The target is a DinB family protein from Armatimonadota.

Target sequence: MLETYLDLLEMDYFEIGEAFKGLSDENVWKRPADSLLSVGEIAGHICYWEASRLAGGGGNLDGHAATDTDACRVSSPLIDSRFAYFPNTLATSPSEEHLAMTASDVFRELMRVHTESVAAFRESNPDLDSRAAGWPEDVTHKEKLKYLIFHVAYHTGQIYTARHLLGEKTVDN

Starting nanobody, numbered sequentially like the target: EVQLVESGGGLVQAGGSLRLSCVASGITIGNHYMAWYRQPPGNERDWVATIIGSYKRYADSVKGRFTVSRDNAKNTLYLQMNSLEPEDTATYYCWDAVYDIWGQGTLVTVSS

Here is the predicted structure of the unmutated complex.
């Protein structure tokens, strides 16, 4: 049921809000270690796949469709293919435009992209049991939603961990 | 033009209640991540409450006394304030994270 899945996704974005409380501008783009992504880079990864799954732009689990952001119905500096695949993100740096975004800017972009991507998905109103065009043949719209809910949740956990490694205290987790 | 307009502030005695309204125009607030903040005289803005969809969270200083809610049919965010205390005296602002817009504020004065 679509409304159940979207309610679970809202719970995820509630938790992103908690994970961003008190995040410093000094730390938003700071990698806690050479092998770990910054909060900003994790947020970009979340944004990229939220928009790809809900608003088009294609994509698959290995990131092959990540190069066609022109098909995506939502735009953002955070919807950037450098954030699509963890090894590529580590090998790349955020752009000057990214680095200019404060913690508050990143948070607001996450919320805006989420809101607009859900609106786009509701407007297209696909049959959840039908195959998602541009994705592997066994992927339905239901499977995209289920994985998106899971994906946002565990990356939120990574945001908390990155902040703790940088010495920040979080309110709840 | 996109606007948030707060109303419902005023003078109230300690222990009293007020309900603030934040009416949105030019946008539909739907399930947006939104918040109430307050700015006591001569101080910085303090977070009061957050809402996204049906999920809510409150600052410790207001928990149990204040309730945030939303009426999508009226495109309005509310803050119900009960058991008001003099330290609740502030200008109250609503904020929409999606469009990064603030209202102009509504003054609440709690007299002892």
């Amino acid at each position: 049921m679509l409304e159940t899945y979207l309610d679970l996704l809202e719970m995820d974005y509630f938790e992103i809000g908690e994970a961003f409380k008190g995040l410093s501008d000094e730390n938003v783009w700071k990698r806690p270690a050479d092998s770990l992504l910054s909060v900003g880079e994790i947020a970009g990864h979340i944004c990229y796949w939220e928009a790809s799954r809900l608003a088009g732009g294609g994509g698959n689990l290995d990131g092959h469709a990540a190069t066609d952001t022109d098909a995506c119905r939502v735009s953002s500096p955070l919807i950037d293919s450098r954030f699509a695949y963890f090894p590529n993100t580590l090998a790349t740096s955020p752009s000057e435009e990214h680095l200019a975004m404060t913690a508050s800017d990143v948070f607001r972009e996450l919320m805006r992209v989420h809101t607009e991507s859900v609106a786009a998905f509701r407007e297209s109103n696909p049959d959840l049991d039908s195959r998602a065009a541009g994705w592997p043949e066994d992927v339905t719209h239901k499977e995209k939603l289920k994985y998106l809910i899971f994906h946002v949740a565990y990356h939120t956990g990574q945001i908390y961990t990155a902040r703790h490694l940088l010495g920040e205290k979080t309110v709840d987790n | 033009e996109v606007q948030l307009v707060e109303s419902g502030g005023g003078l109230v005695q300690a222990g009293g209640s007020l309900r603030l309204s934040c009416v949105a125009s030019g946008i539909t607030i739907g399930n947006h991540y939104m918040a109430w903040y307050r700015q006591p005289p001569g101080n910085e803005r303090d977070w009061v409450a957050t809402i996204i969809g049906s999920y809510k969270r409150y600052a410790d200083s207001v928990k149990g006394r204040f309730t945030v809610s939303r009426d999508n049919a009226k495109n309005t965010l509310y803050l119900q304030m009960n058991s008001l205390e003099p330290e609740d005296t502030a200008t109250y602002y609503c904020w929409d994270a999606v469009y990064d817009i603030w209202g102009q504020g509504t003054l609440v004065t709690v007299s002892s």

All structures and binding effects described here come from computer models, and none is an experimental measurement.

What happens on mutating the binder's histidine 32 to asparagine? This CDR1 histidine rests against the target's Thr115.

Result: The mutation is predicted to be tolerated but brings no gain, so the parent sequence stays. Asn32 only grazes Thr115, suggesting that close contact there matters little.

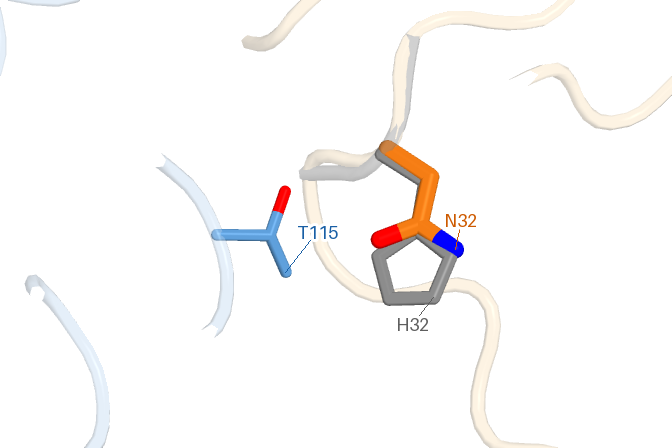
Histidine 32 to asparagine beside Thr115, with the old side chain gray, the new one orange and target residues blue. In every panel, a dashed line is a polar contact in that particular model; the description keeps to bonds found in a majority of the models.

How does tyrosine 55 to histidine fare? In CDR2, Tyr55 hydrogen-bonds to the side chain and backbone of target Asp7 and lies against Glu10, Met11 and Phe14.

Result: Predicted affinity decreases, and the binder cannot be placed reliably. The shorter histidine probably cannot both cover this helical surface and reach Asp7.

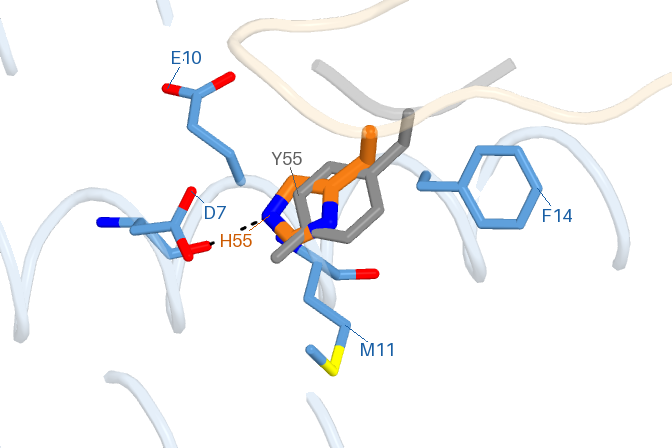
Tyrosine 55 to histidine, with target Asp7, Glu10, Met11 and Phe14.

What about histidine 32 to serine, at the position touching target Thr115?

Result: This step is far inferior by the score, and the binding geometry becomes uncertain. Since asparagine is tolerated with hardly any contact, losing Thr115 does not explain the drop.

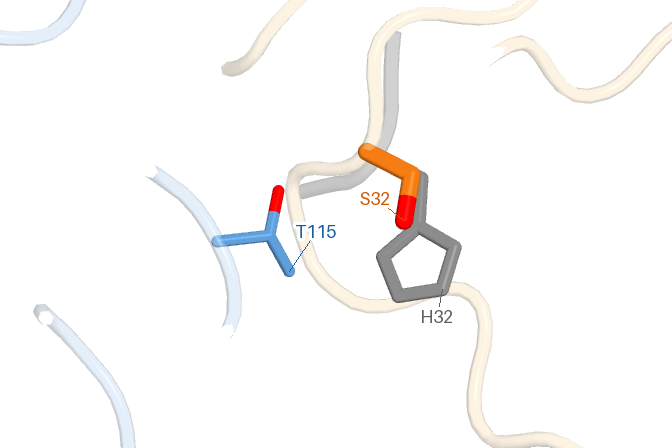
Histidine 32 to serine, next to target Thr115.

What follows from alanine 97 to aspartate? This small CDR3 residue sits against target Met111.

Result: Predicted affinity decreases sharply, and no dependable pose emerges. A carboxylate may be costly to strip of water beside the target's nonpolar Met111 and Phe107.

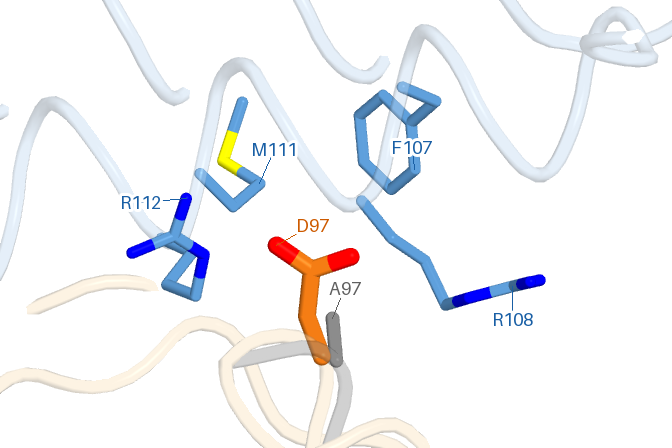
Alanine 97 to aspartate, with the variant laid onto the earlier pose near target Phe107, Arg108, Met111 and Arg112.

What is the effect of tyrosine 55 to serine? The tyrosine bonds to target Asp7 and covers Glu10, Met11 and Phe14.

Result: The mutation is predicted to be severely damaging, leaving the binder's placement unresolved. Serine keeps a hydroxyl, but presumably needs the ring to deliver it to Asp7 and fill the space between.

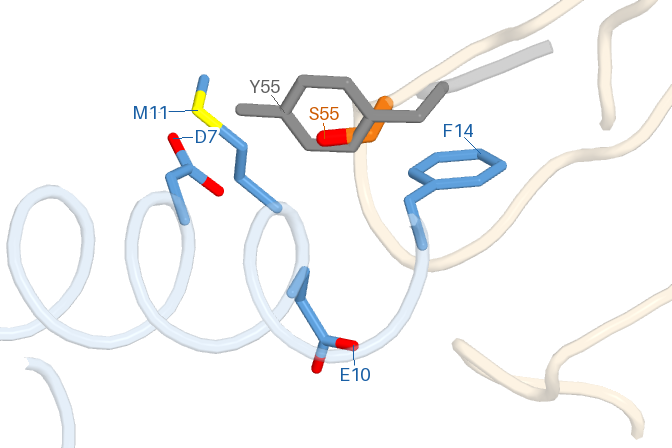
Tyrosine 55 to serine, with target Asp7, Glu10, Met11 and Phe14.

Where does isoleucine 52 to histidine lead? Ile52, in CDR2, nestles against target Glu10, Tyr13 and Phe14.

Result: The variant is inferior by the score. His52 keeps those neighbors, reaches Met111 and hydrogen-bonds to the backbone of Glu10 and Phe14, while binder Asn31 and Thr50 also gain contacts. The additions may not repay the cost of burying a polar ring against aromatic side chains.

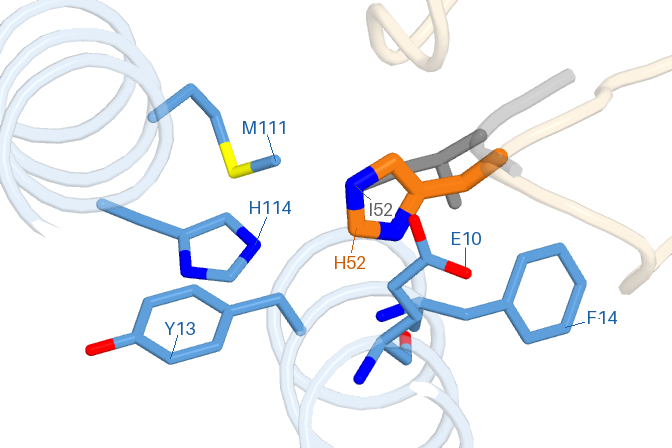
Isoleucine 52 to histidine, among target Glu10, Tyr13, Phe14, Met111 and His114.

And isoleucine 52 to leucine, at the same site against target Glu10, Tyr13 and Phe14?

Result: Predicted affinity increases, and this becomes the parent sequence. Leu52 touches the same residues. Binder Thr50 now meets Phe14, while Trp95 and Val98 lose contact with target Arg108 and Thr115, respectively. Leucine stays hydrophobic but branches farther from the backbone, which may fit this surface better.

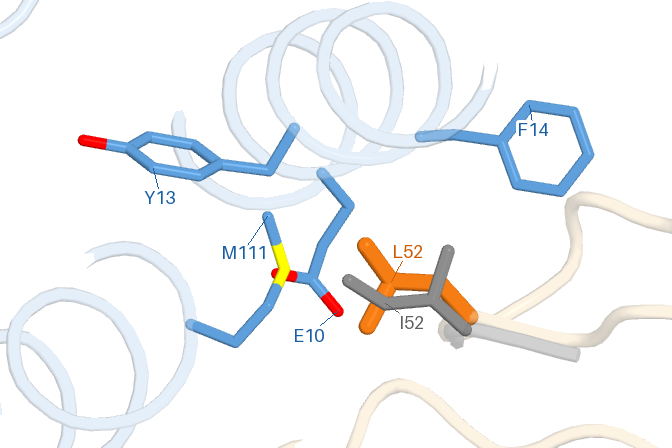
Isoleucine 52 to leucine, with target Glu10, Tyr13, Phe14 and Met111.

What comes of combining tyrosine 33 to arginine, tyrosine 55 to phenylalanine and arginine 57 to lysine? CDR1's Tyr33 touches target Phe14, Gly17, Phe107 and Met111. Tyr55 bonds to Asp7, and CDR2's Arg57 lies on Phe14 and forms a salt bridge with Glu18.

Result: The combination is predicted to be highly damaging and yields no trustworthy complex. Placing a charge in a nonpolar patch, removing the hydroxyl that bonds to Asp7 and reshaping the salt bridge could each contribute, but their effects cannot be separated.

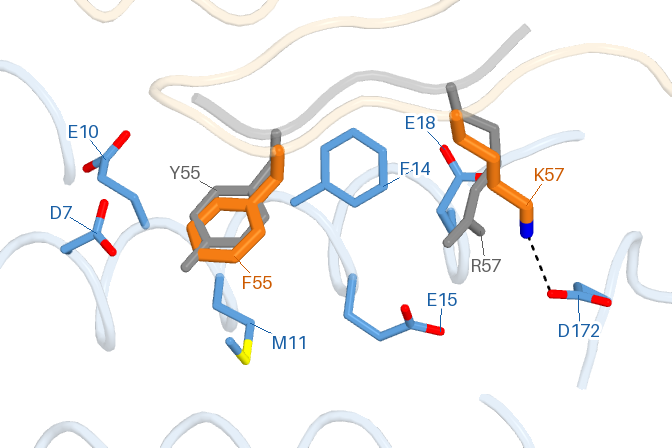
Tyrosine 55 to phenylalanine and arginine 57 to lysine, with target residues including Asp7, Phe14, Glu15 and Glu18.

How do glycine 30 to serine, histidine 32 to methionine and alanine 97 to glutamine fare together? In CDR1, Gly30 has no lasting target contact and His32 touches Thr115, while Ala97 rests on Met111.

Result: The trio is superior by the score and is carried forward. Neither Ser30 nor Met32 holds a contact, but Gln97 hydrogen-bonds to target Lys21 and the Gly17 backbone and lies against Phe107. Binder Tyr33 gains hydrogen bonds to Glu18 and the Phe14 backbone but leaves Met111, and Leu52 leaves Tyr13. The interface appears to resettle around new polar bonds, though no single mutation can take the credit.

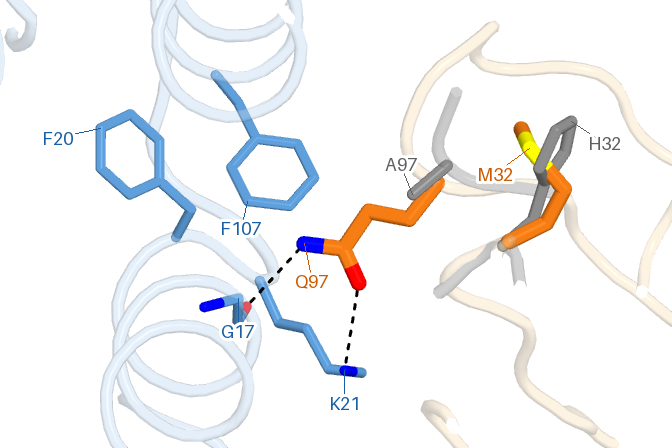
Alanine 97 to glutamine and histidine 32 to methionine, with the old binder laid onto the new pose near target Gly17, Phe20, Lys21 and Phe107.

What does glutamine 97 to aspartate do? The glutamine bonds to target Gly17 and Lys21 and touches Phe107.

Result: Predicted affinity decreases steeply. Asp97 retains only the Phe107 contact. Binder Thr50 also loses its hold on target Glu18 and Lys21, although Arg57 regains a salt bridge with Glu18. Aspartate is shorter and cannot donate a hydrogen bond to a backbone carbonyl. Its poor showing in both parent sequences suggests that this partly nonpolar site disfavors the charge.

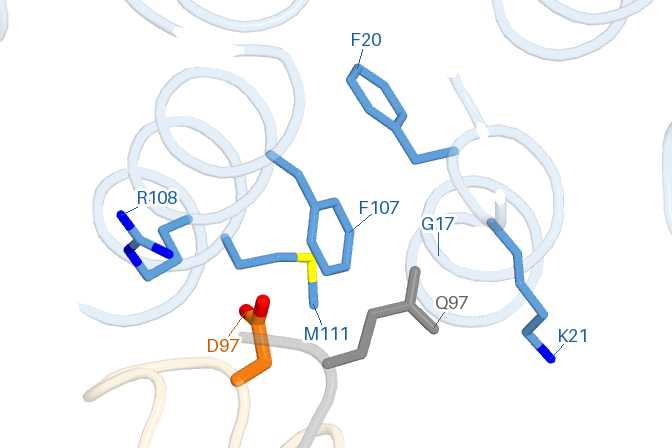
Glutamine 97 to aspartate, with target residues including Gly17, Lys21, Phe107 and Met111.

How does the design respond to valine 98 to glutamate? In CDR3, Val98 leans on target Arg108 and Met111, and its backbone hydrogen-bonds to Arg108.

Result: The mutation is predicted to be damaging. Glu98 keeps the backbone bond but loses the packing and forms no salt bridge with Arg108. Neighboring Gln97 also loses its bond to target Gly17. A nearby opposite charge seems insufficient to replace a snug nonpolar fit.

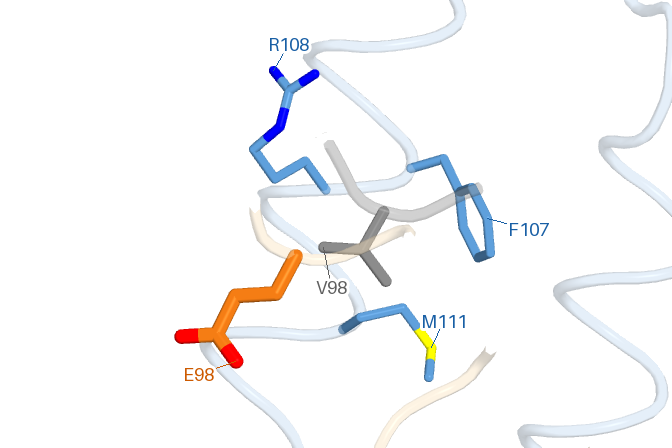
Valine 98 to glutamate, beside target Phe107, Arg108 and Met111.

What happens with arginine 57 to glutamine? In the current parent sequence, Arg57 lies on target Phe14 and makes salt bridges with Glu15 on the helix and Asp172 in a loop.

Result: The variant is greatly inferior by the score, with no well-defined binding position. Neutral, shorter glutamine cannot form either salt bridge, which likely accounts for the loss.

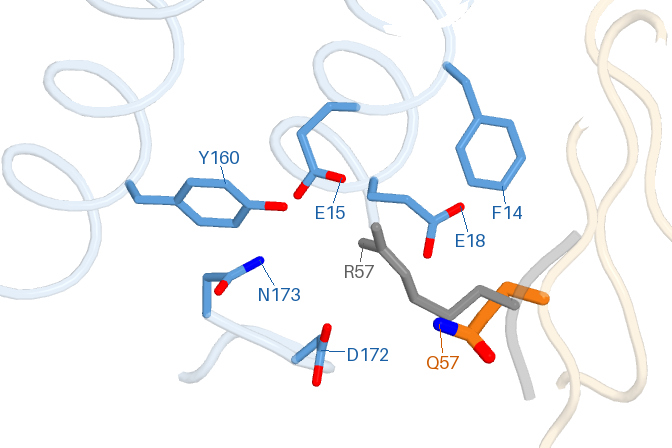
Arginine 57 to glutamine, with target residues including Phe14, Glu15, Glu18 and Asp172.

What is the outcome of tyrosine 33 to histidine? Tyr33 now hydrogen-bonds to target Glu18 and the backbone of Phe14 and Glu18, and touches Phe14, Gly17 and Phe107.

Result: This step is predicted to be advantageous and gives the new parent sequence. His33 bonds to the backbone of target Tyr13 and packs against Phe107 and Met111. Binder Tyr99 gains contact with Arg108, while Val98 leaves Met111. Despite forming fewer hydrogen bonds, the smaller ring may sit more comfortably between these helical segments.

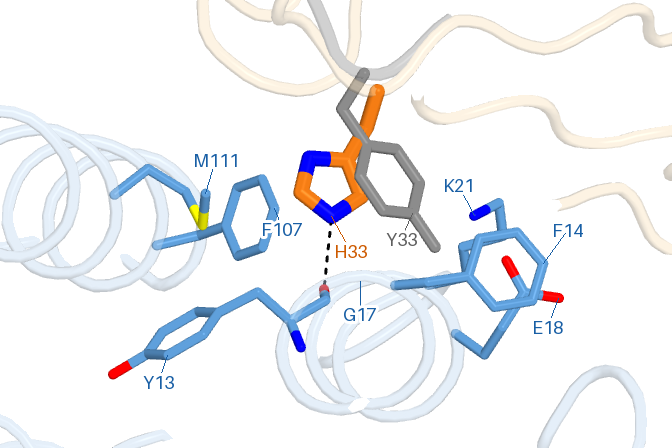
Tyrosine 33 to histidine, with target residues including Tyr13, Phe14, Glu18, Phe107 and Met111.

What about leucine 52 to phenylalanine? Leu52 currently touches target Glu10 and Phe14.

Result: Predicted affinity is essentially unchanged, and leucine stays. Phe52 extends to Tyr13 and Met111 as well, so the site seems to have room for a larger hydrophobic group without rewarding it.

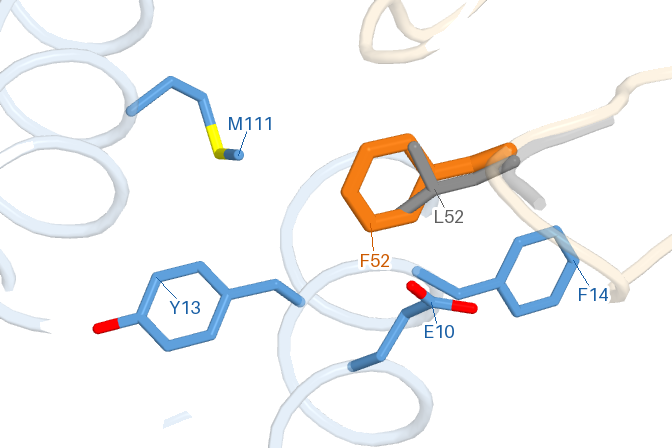
Leucine 52 to phenylalanine, among target Glu10, Tyr13, Phe14 and Met111.

How does lysine 56 to threonine compare? This CDR2 lysine only brushes target Phe14.

Result: The two are about level by the score, so the parent sequence stands. Thr56 is equally peripheral, which probably explains the tolerance. Binder His33 shifts from target Tyr13 and Met111 toward Phe14 and Gly17 at no evident cost.

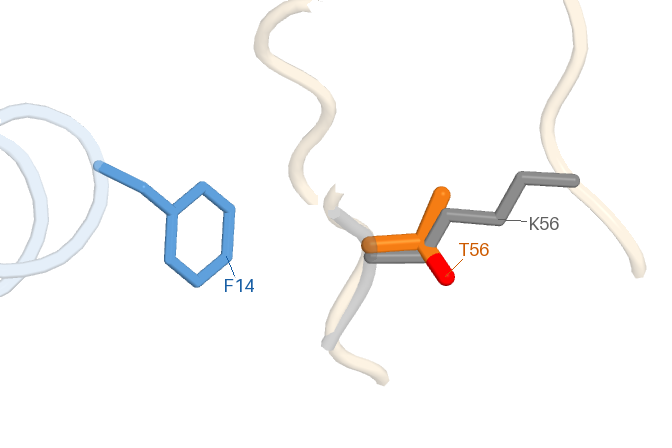
Lysine 56 to threonine, near target Phe14.

What follows from serine 54 to threonine? Ser54, in CDR2, makes only glancing contact with target Glu10.

Result: The mutation is predicted to be tolerated, without benefit, and is not kept. Thr54 has no persistent target contact, so its extra methyl group apparently has little to act on.

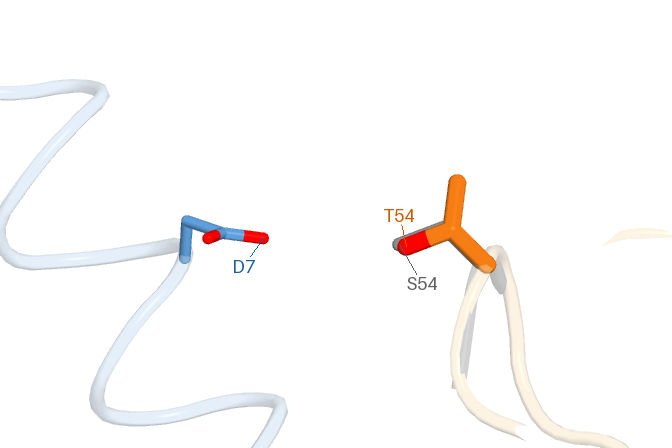
Serine 54 to threonine, shown with target Asp7.

What do isoleucine 51 to phenylalanine, tyrosine 55 to arginine and tyrosine 99 to histidine do together? CDR2's Ile51 makes no regular target contact, Tyr55 bonds to Asp7 and covers Glu10, Met11 and Phe14, and CDR3's Tyr99 rests on Arg108.

Result: Predicted affinity decreases greatly, and the model finds no convincing arrangement. Losing Tyr55 is a plausible cause, given the single mutations there, but the other two changes may also contribute.

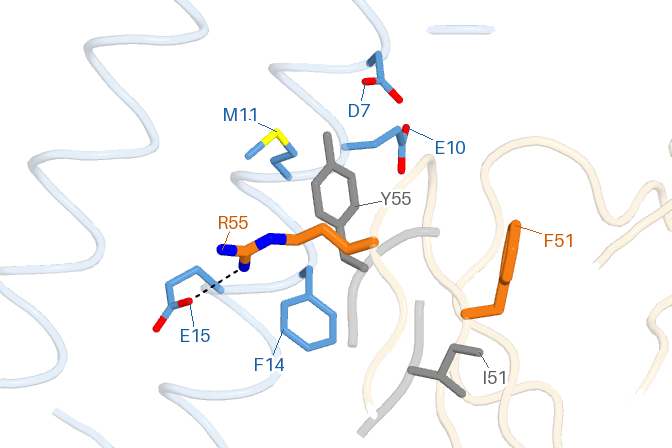
Tyrosine 55 to arginine and isoleucine 51 to phenylalanine, with target Asp7, Glu10, Met11, Phe14 and Glu15.

How does leucine 52 to methionine fare, where the leucine meets target Glu10 and Phe14?

Result: The variant is comparable by the score, and leucine is retained. Met52 touches only Phe14, and binder Tyr99 loses contact with target Arg108. Nonpolar contact with Phe14 may be most of what position 52 needs to supply.

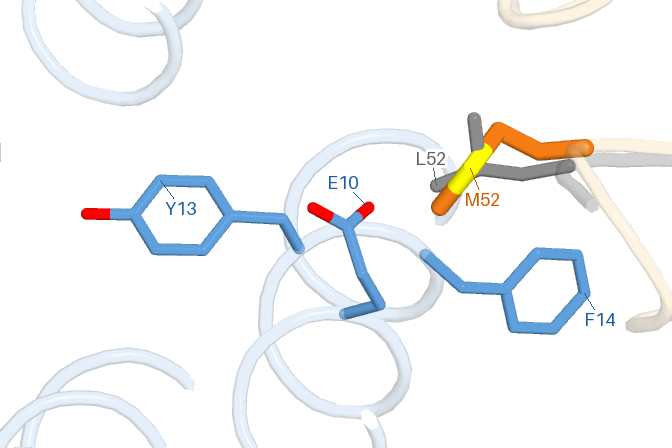
Leucine 52 to methionine, with target Glu10, Tyr13 and Phe14.

The best design overall carries glycine 30 to serine, histidine 32 to methionine, tyrosine 33 to histidine, isoleucine 52 to leucine and alanine 97 to glutamine. It is far superior to the start by the score, and its interface is predicted with confidence.

Final sequence: EVQLVESGGGLVQAGGSLRLSCVASGITISNMHMAWYRQPPGNERDWVATILGSYKRYADSVKGRFTVSRDNAKNTLYLQMNSLEPEDTATYYCWDQVYDIWGQGTLVTVSS

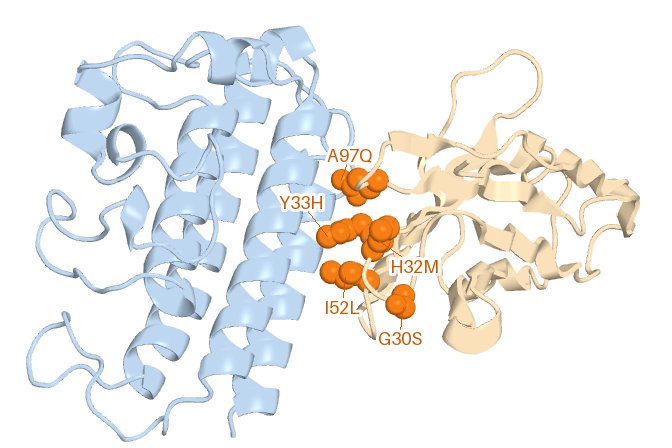
The whole final complex, with the target pale blue, the binder pale orange and the side chains that differ from the start as orange spheres.

The predictions favor a binder that covers the target helix from Asp7 to Glu18 and reaches Lys21, Phe107, Arg108 and Met111. In CDR2, they favor tyrosine at 55 to bond with Asp7, arginine at 57 to pair with Glu15 and Asp172, and a hydrophobic residue at 52 against Phe14. Leucine, phenylalanine and methionine serve there about equally. Binder Thr50 adds hydrogen bonds to Glu18 and Lys21, and Trp47 and Trp95 flank that lysine.

Beside target Phe107, the models prefer a compact histidine ring at binder position 33. At 97 they favor keeping glutamine, whose neutral amide reaches Gly17 and Lys21, and at 98 a nonpolar valine against Arg108. Binder positions 54 and 56 tolerate threonine without gain.

The predictions argue against replacing Tyr55, neutralizing Arg57, putting histidine at 52 or serine at 32, and introducing acidic side chains at 97 or 98, even with the target's positive charges close by.